Editing a nanobody against a Mesorhizobium extensin-like domain

The target is an extensin-like C-terminal domain-containing protein from an unclassified Mesorhizobium, and the sequence used may be just one domain of it. The site combines strand residues with neighbouring loops, offering charged side chains, small hydrophobic ones and exposed backbone.

Target sequence: MACRSRLRARGVEFTEHAPVSDPTGCSVPHPLTVRSLGPGVELSPAAVLNCATAEAAAKLTAEVIAPAAKSILGSELVAIGNSSAYVCRPRNGTTKLSEHAFGNALDIGSFSLADGRSIAVTATSAPKDADFLARVRMTACGPFKTVLGPGTDADHAQHFHLDLAHRRSGATYCR

Starting nanobody: EVQLVESGGGVVQPGGSLRLSCVASRINVSLSVMAWYRQTPGNQRDWLATILRNGKKLYADSVKGRFTVSRDNAKNTVYLQMNSLRPEDTALYYCRDILGNYWGQGTLVTVSS

Co-folded model of the target and the binder:
């Protein structure tokens, strides 16, 4: 309730829908379908997230991603490419459910700019694109508790994985 | 299928004005990020202006103050008002749905005395 009000105050566009669950343990009791992470910034395709993850993503967008696009890339951010959000599956090579199974993770594959550029998340980018991607990745750690991306492993070569996994003492895992 | 059809190009003297139109079908311009580009022979398309879903307008430095992007949601149309035209504004002008990556076929603007 309070979280959804804060999202609306940020200009996040979302709809609420019925709980999502699966016998394997996947669950999002109060799922949101998020279409925008702030005024003029589309999340494409729309993502199913819990409210805390949507709020963390919207805050990162407003405070880091959008300003960095302007200062480093010289153009306004108009969309964030959703590579994955809610998915009911275990983590690779385990029986443990992914944070995606709780609407608690967002994978970002690209950033779209007002001048029509699309900045793909990758290890091999032009210098200014690389500076932008590094700024986003570095500053995502803390607001998100898990940050993975190119160079972490083969599974993260083409996106940032951001989640709010709980760890004792509030520790982060950012590689 | 999505179609974007530009019109309003023509021949105009330096210092003159033109208004380009881009009529969309099978998409809703009010829900899209729409942009204008131009292209001269042998060159890449240059970005000129973007209108966001929320109505915010953004411009390339080369046209800021002279060009205005706008839209009419009832007509599903995006406009480019071009004022104080110069010979270097001579180009084929395109509209684009940025996120859907749809382009029109273009309308020719020639600025000459």
């Amino acid at each position: 309730m309070a979280c959804r009000s804060r999202l609306r105050a940020r200009g996040v566009e979302f709809t609420e829908h019925a709980p999502v669950s699966d016998p394997t343990g996947c669950s999002v009791p109060h799922p949101l379908t998020v279409r925008s992470l702030g005024p003029g910034v589309e999340l494409s395709p729309a993502a199913v997230l819990n409210c805390a993850t949507a709020e963390a993503a919207a805050k990162l967008t407003a405070e880091v991603i959008a300003p960095a696009a302007k200062s480093i890339l010289g153009s306004e951010l108009v969309a964030i490419g959703n590579s994955s959000a809610y998915v009911c599956r275990p983590r690779n090579g385990t029986t443990k459910l992914s944070e995606h199974a709780f609407g608690n993770a967002l994978d970002i594959g690209s950033f779209s700019l007002a001048d029509g550029r699309s900045i793909a998340v990758t290890a091999t980018s032009a210098p200014k694109d690389a500076d932008f991607l590094a700024r986003v990745r570095m500053t995502a750690c803390g607001p998100f508790k898990t940050v993975l991306g190119p160079g972490t492993d083969a599974d993260h070569a083409q996106h940032f994985h951001l989640d709010l996994a709980h760890r004792r003492s509030g520790a982060t895992y950012c590689r | 299928e999505v179609q974007l059809v530009e019109s309003g190009g023509g021949v105009v003297q330096p210092g003159g004005s033109l208004r380009l139109s881009c009529v969309a079908s099978r998409i809703n311009v009010s829900l899209s990020v729409m942009a204008w580009y131009r292209q001269t022979p042998g060159n890449q398309r240059d970005w000129l202006a973007t209108i966001l879903r929320n109505g915010k307008k953004l411009y390339a430095d080369s046209v800021k103050g002279r060009f205005t992007v706008s839209r009419d949601n009832a007509k599903n149309t995006v406009y480019l008002q071009m004022n104080s035209l110069r010979p270097e504004d001579t180009a084929l002008y395109y509209c684009r749905d940025i996120l859907g990556n749809y382009w029109g076929q273009g309308t020719l603007v020639t600025v000459s005395s």

Residues are numbered sequentially along each chain, not by an antibody scheme. All structures here are predictions, and every outcome is inferred from them rather than measured. Each round edits one binder residue in the parent, the best design so far, and compares the variant with it.

Round 1 changes Arg53 to Leu in CDR2, and a large loss is predicted. The arginine forms salt bridges with the target's Glu13 and Glu42, whereas the leucine variant cannot be placed reliably. A neutral side chain probably leaves both carboxylates without their partner.

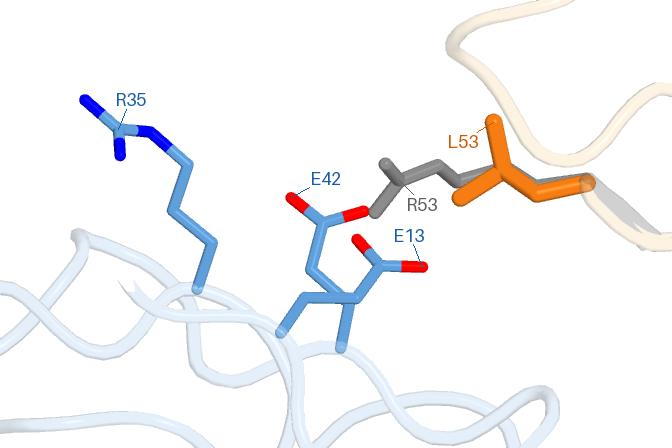
Arg53 to Leu, laid onto the parent's pose near target Glu13, Arg35 and Glu42, with the old side chain gray, the new one orange and target residues blue. Each close-up shows one of several predicted models, with close polar atoms joined by dashes; the discussion ignores those that don't recur across predictions.

Round 2, Leu58 to Tyr in CDR2, performs about as well as the parent in silico. The ring keeps leucine's contact with target Glu76 and adds Ala114. However, binder Tyr37 loses its hydrogen bond to the target's Asp115 backbone, and binder Ile98 and Leu99 lose target Gly116 and Ala79, respectively. These changes may cancel out, and the parent stays.

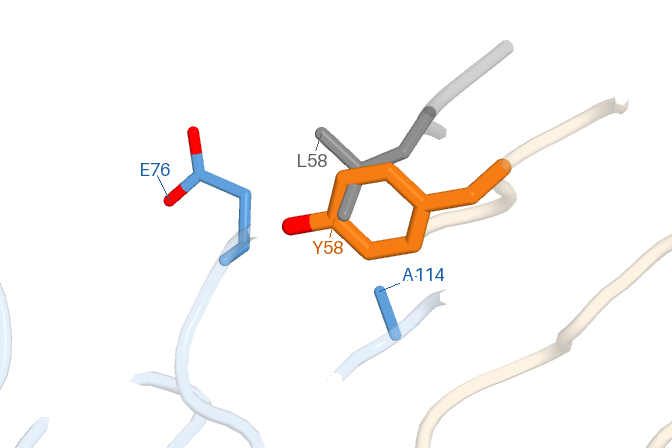
Leu58 to Tyr, with target Glu76 and Ala114.

Round 3 takes Ile98 to Lys in CDR3, which is predicted to destabilize the complex. Isoleucine rests against target Gly116. The lysine instead pairs with target Glu42 and hydrogen bonds to the backbone of Gly40 and Val78, but the binder now sits differently. Attractive new bonds need not make up for leaving the original pose.

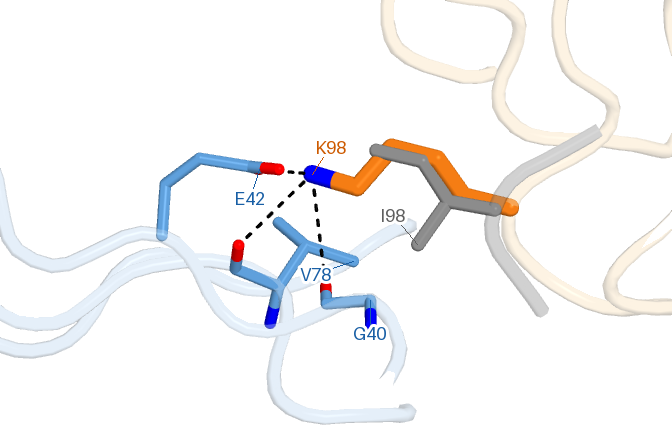
Ile98 to Lys, with the parent laid onto the new pose near target Gly40, Glu42 and Val78.

In round 4, Asn54 to Tyr in CDR2 underperforms in silico. Asparagine only grazes target Pro39 and Gly40, while tyrosine lies against Glu13 and hydrogen bonds to it. Next door, binder Arg53 loses its salt bridge with target Glu42 and comes close to the like-charged Arg35, so the ring may cost its neighbour more than it contributes.

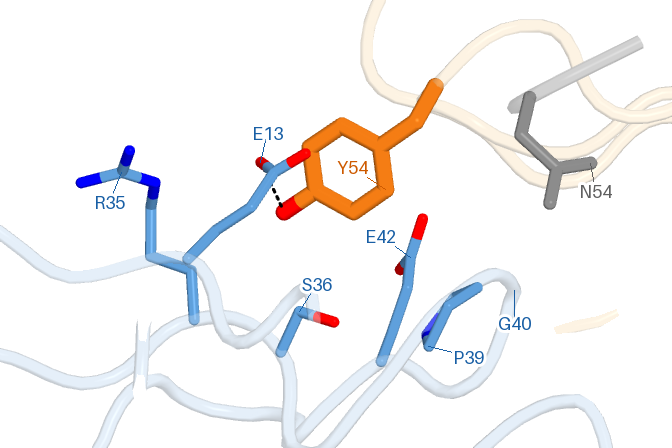
Asn54 to Tyr, with target Glu13, Arg35, Pro39, Gly40 and Glu42.

Round 5 changes Arg53 to Thr, for a predicted loss. Threonine touches target Glu42 and hydrogen bonds to it, and binder Val33 picks up target Val78. Both salt bridges are gone, however, and one neutral hydrogen bond seems an incomplete replacement.

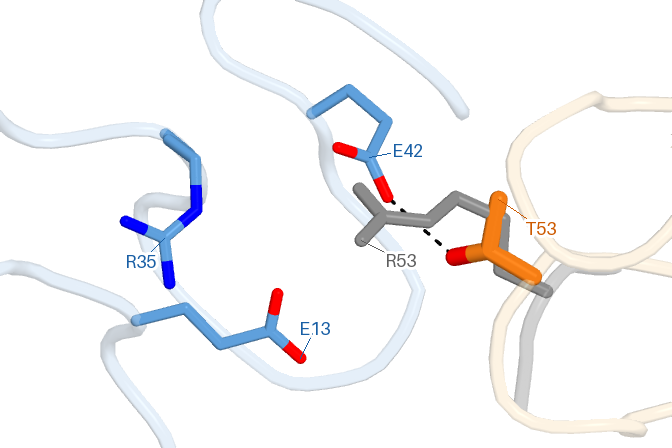
Arg53 to Thr, with target Glu13, Arg35 and Glu42.

Round 6, Leu99 to His in CDR3, is predicted to destabilize the complex severely. Leucine sits against target Glu42 and Ala79, and with histidine no dependable pose emerges. A flat, polar ring may fit poorly where an aliphatic side chain covers alanine's methyl group.

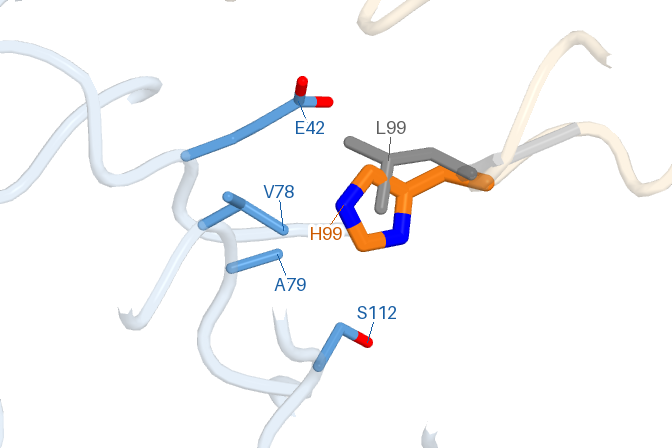
Leu99 to His, laid onto the parent's pose near target Glu42, Val78, Ala79 and Ser112.

Round 7 changes Ile98 to Asn and underperforms by a wide margin in silico. Isoleucine's contact with target Gly116 gives way to an uncertain placement of the binder. Glycine exposes its backbone to close approach, and a small polar amide may cover that surface poorly.

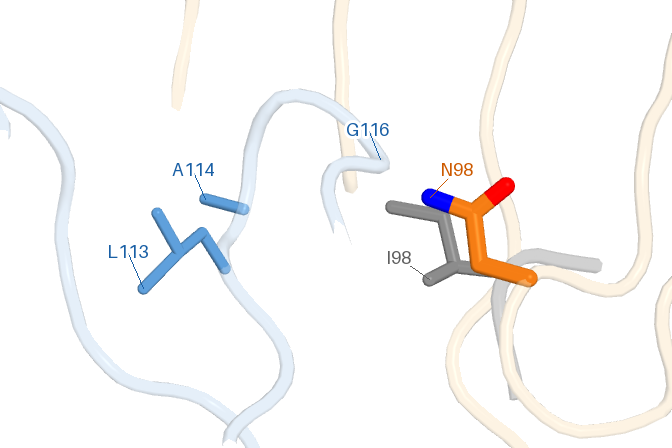
Ile98 to Asn, with target Leu113, Ala114 and Gly116.

Round 8, Ile98 to Val, brings a large predicted loss. Valine is hydrophobic and only one carbon smaller, yet this variant also lacks a reliable pose. Hydrophobicity alone thus seems insufficient opposite target Gly116, and isoleucine's reach and shape probably matter.

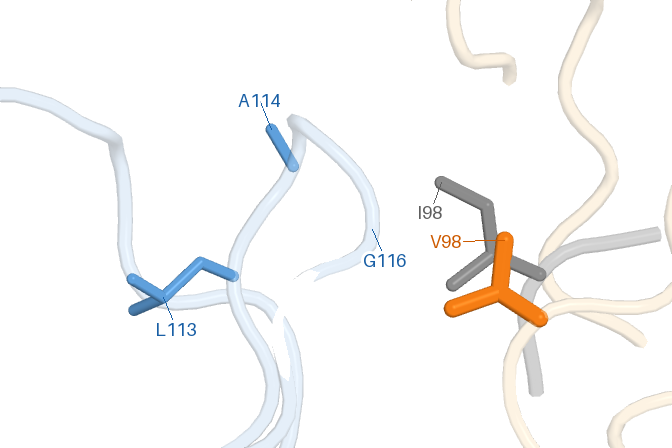
Ile98 to Val, with target Leu113, Ala114 and Gly116.

Round 9 changes Val33 to Ile in CDR1, and a large gain is predicted. Valine makes no consistent contact with the target, whereas isoleucine reaches its Val78. The added carbon plausibly closes a gap between two hydrophobic surfaces. This variant becomes the parent.

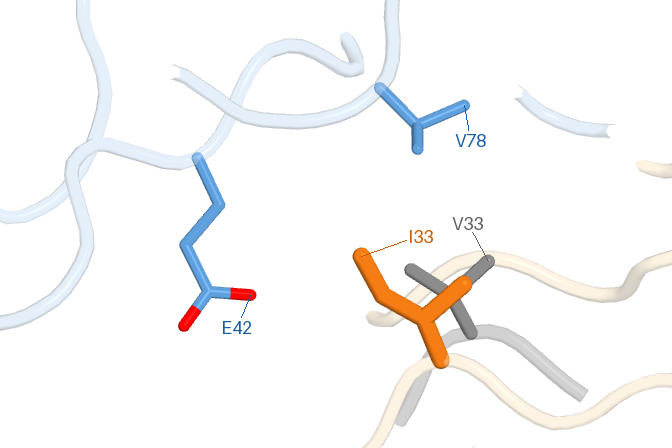
Val33 to Ile, with target Glu42 and Val78.

In round 10, Leu58 to Ile outperforms the parent in silico. Isoleucine keeps target Glu76 and adds Ala114, as tyrosine did, but without the accompanying losses. Shifting the branch point seems to improve the fit without adding bulk. The edit is carried forward alongside Ile33.

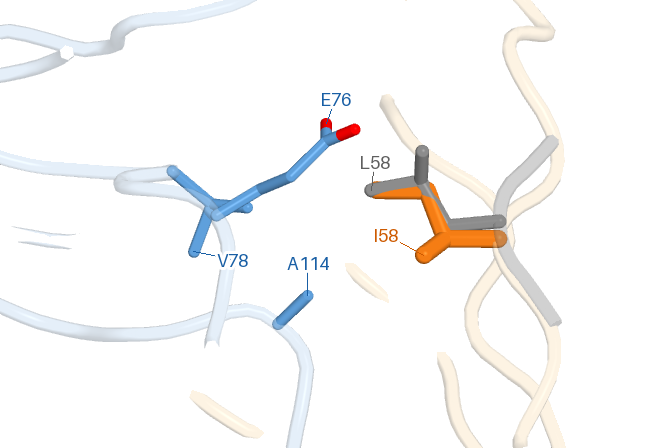
Leu58 to Ile, with target Glu76, Val78 and Ala114.

Round 11, Arg96 to Ser in CDR3, is predicted to destabilize the complex greatly. In the current parent, arginine hydrogen bonds to the backbone of target Gly116. Serine makes no lasting contact, probably because it is too short to span the distance.

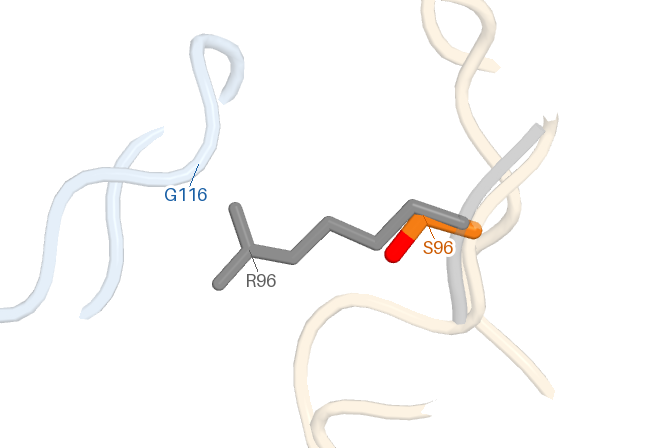
Arg96 to Ser, with target Gly116.

Round 12 changes Asn54 to Gly, which underperforms in silico. The faint contact with target Pro39 and Gly40 disappears, but that hardly explains the result. Glycine might make CDR2 too flexible next to binder Arg53.

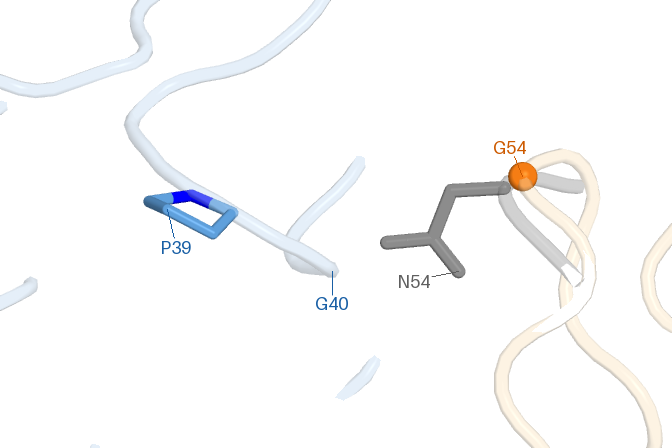
Asn54 to Gly, with target Pro39 and Gly40.

Round 13 takes Leu31 to Glu in CDR1 and is predicted to stabilize the complex. Leucine has no regular partner on the target, while glutamate forms a salt bridge with Arg35. Binder Arg53 now lies against that same arginine, and the new negative charge may ease their repulsion. Glu31 joins Ile33 and Ile58 in the parent.

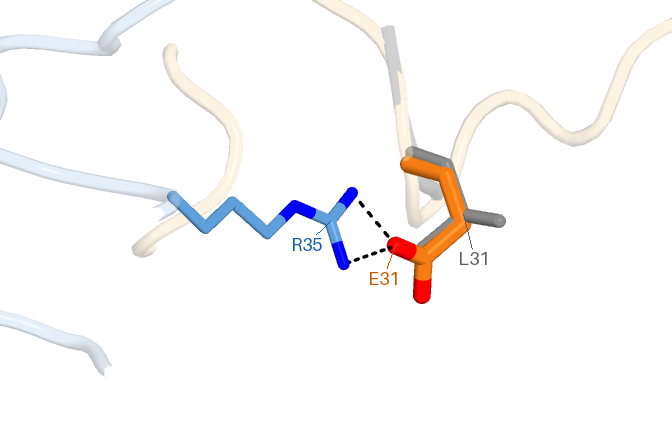
Leu31 to Glu, with target Arg35.

Round 14, Arg53 to Trp, gives a large predicted loss. Tryptophan touches target Glu42 but replaces neither the salt bridges to Glu13 and Glu42 nor the contact with Arg35. Binder Glu31 also loses target Arg35, and binder Ile33 loses target Glu42. Bulk without charge appears to unsettle the whole cluster.

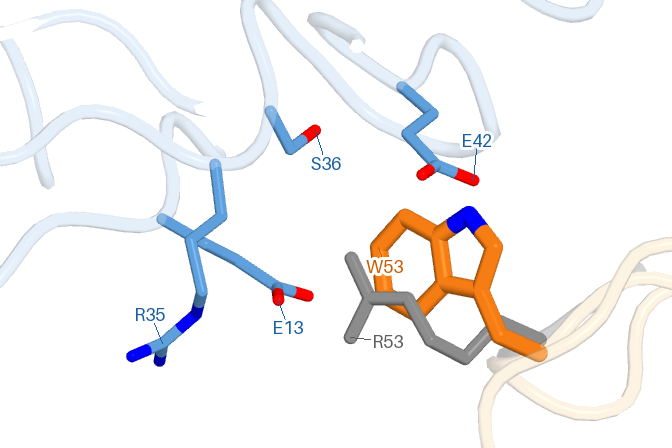
Arg53 to Trp, with target Glu13, Arg35, Ser36 and Glu42.

Round 15 returns Ile33 to Val, which is predicted to destabilize the complex. In this parent, isoleucine lies against both target Glu42 and Val78, and valine only brushes them. The reversal supports the idea that the extra carbon fills useful space.

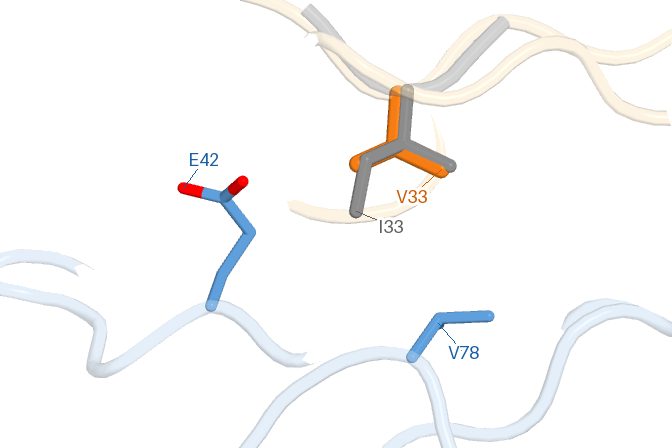
Ile33 to Val, with target Glu42 and Val78.

In round 16, Arg53 to Asp underperforms heavily in silico. Arginine's salt bridges are lost, and the binder has no trustworthy placement. Although aspartate might seem to suit target Arg35, it would also face Glu13 and Glu42, which probably repel it.

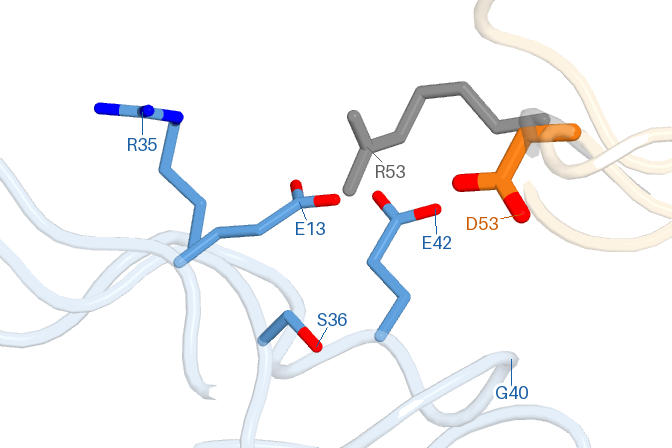
Arg53 to Asp, with target Glu13, Arg35, Gly40 and Glu42.

Round 17 changes Arg53 to Val, and the predicted loss is large. Valine touches target Glu42 but cannot pair with either glutamate, and binder Glu31 loses its salt bridge with target Arg35. Since tryptophan does the same, Arg53 may help hold that neighbouring pair together.

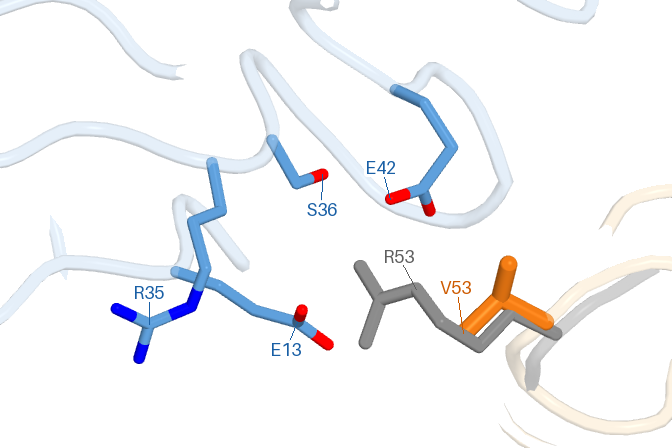
Arg53 to Val, with target Glu13, Arg35, Ser36 and Glu42.

Round 18, Arg96 to Tyr, is predicted to destabilize the complex sharply. Tyrosine merely skims target Gly116, where arginine makes a backbone hydrogen bond. Binder Tyr37 gains such a bond to Gly116, but binder Leu99 loses target Ala79. Together with serine, this suggests that arginine's flexible reach and hydrogen-bonding tip are hard to replace.

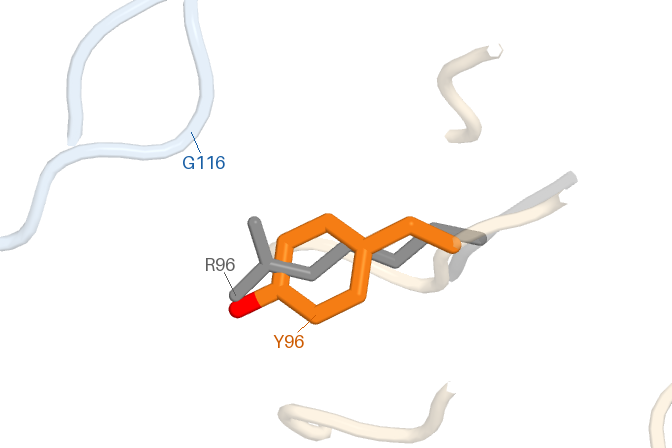
Arg96 to Tyr, with target Gly116.

The best design overall is the one from round 13, carrying Val33 to Ile, Leu58 to Ile and Leu31 to Glu. It far outperforms the starting nanobody in silico, and its interface is predicted with confidence.

Final nanobody: EVQLVESGGGVVQPGGSLRLSCVASRINVSESIMAWYRQTPGNQRDWLATILRNGKKIYADSVKGRFTVSRDNAKNTVYLQMNSLRPEDTALYYCRDILGNYWGQGTLVTVSS

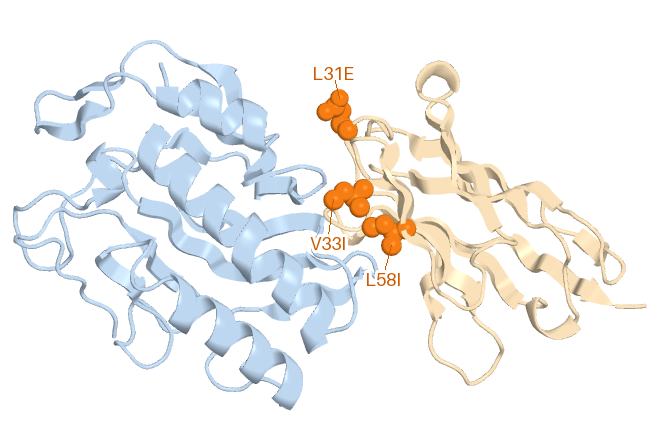
The whole final complex, with the target pale blue, the binder pale orange and side chains that differ from the start as orange spheres.

The predictions favor a binder that matches the target's charged patch, with Arg53 bridging target Glu13 and Glu42 and an acidic residue at binder position 31 facing target Arg35. They also favor closely fitted aliphatic side chains: Ile33 against target Glu42 and Val78, Ile58 against Glu76 and Ala114, Ile98 against Gly116, and Leu99 against Glu42 and Ala79. Binder position 96 does best with arginine, which reaches the target's Gly116 backbone.

Several binder residues support the modelled interface but were never edited, so their preferences are untested. Framework Tyr37 hydrogen bonds to the target's Asp115 backbone, while framework Trp47 and CDR2 Thr50 do so to that of Ala114. Leu52 covers target Gly40 and Val78, and Lys56 pairs with target Glu76.

On the binder, the predictions argue against removing or reversing the charge at 53, shortening isoleucine at 33 or 98, putting polar side chains at 98 or histidine at 99, and swapping Asn54 for glycine or tyrosine. None of the aromatic rings introduced gives a predicted gain. The edits that fare best add a well-matched contact while leaving the existing ones in place.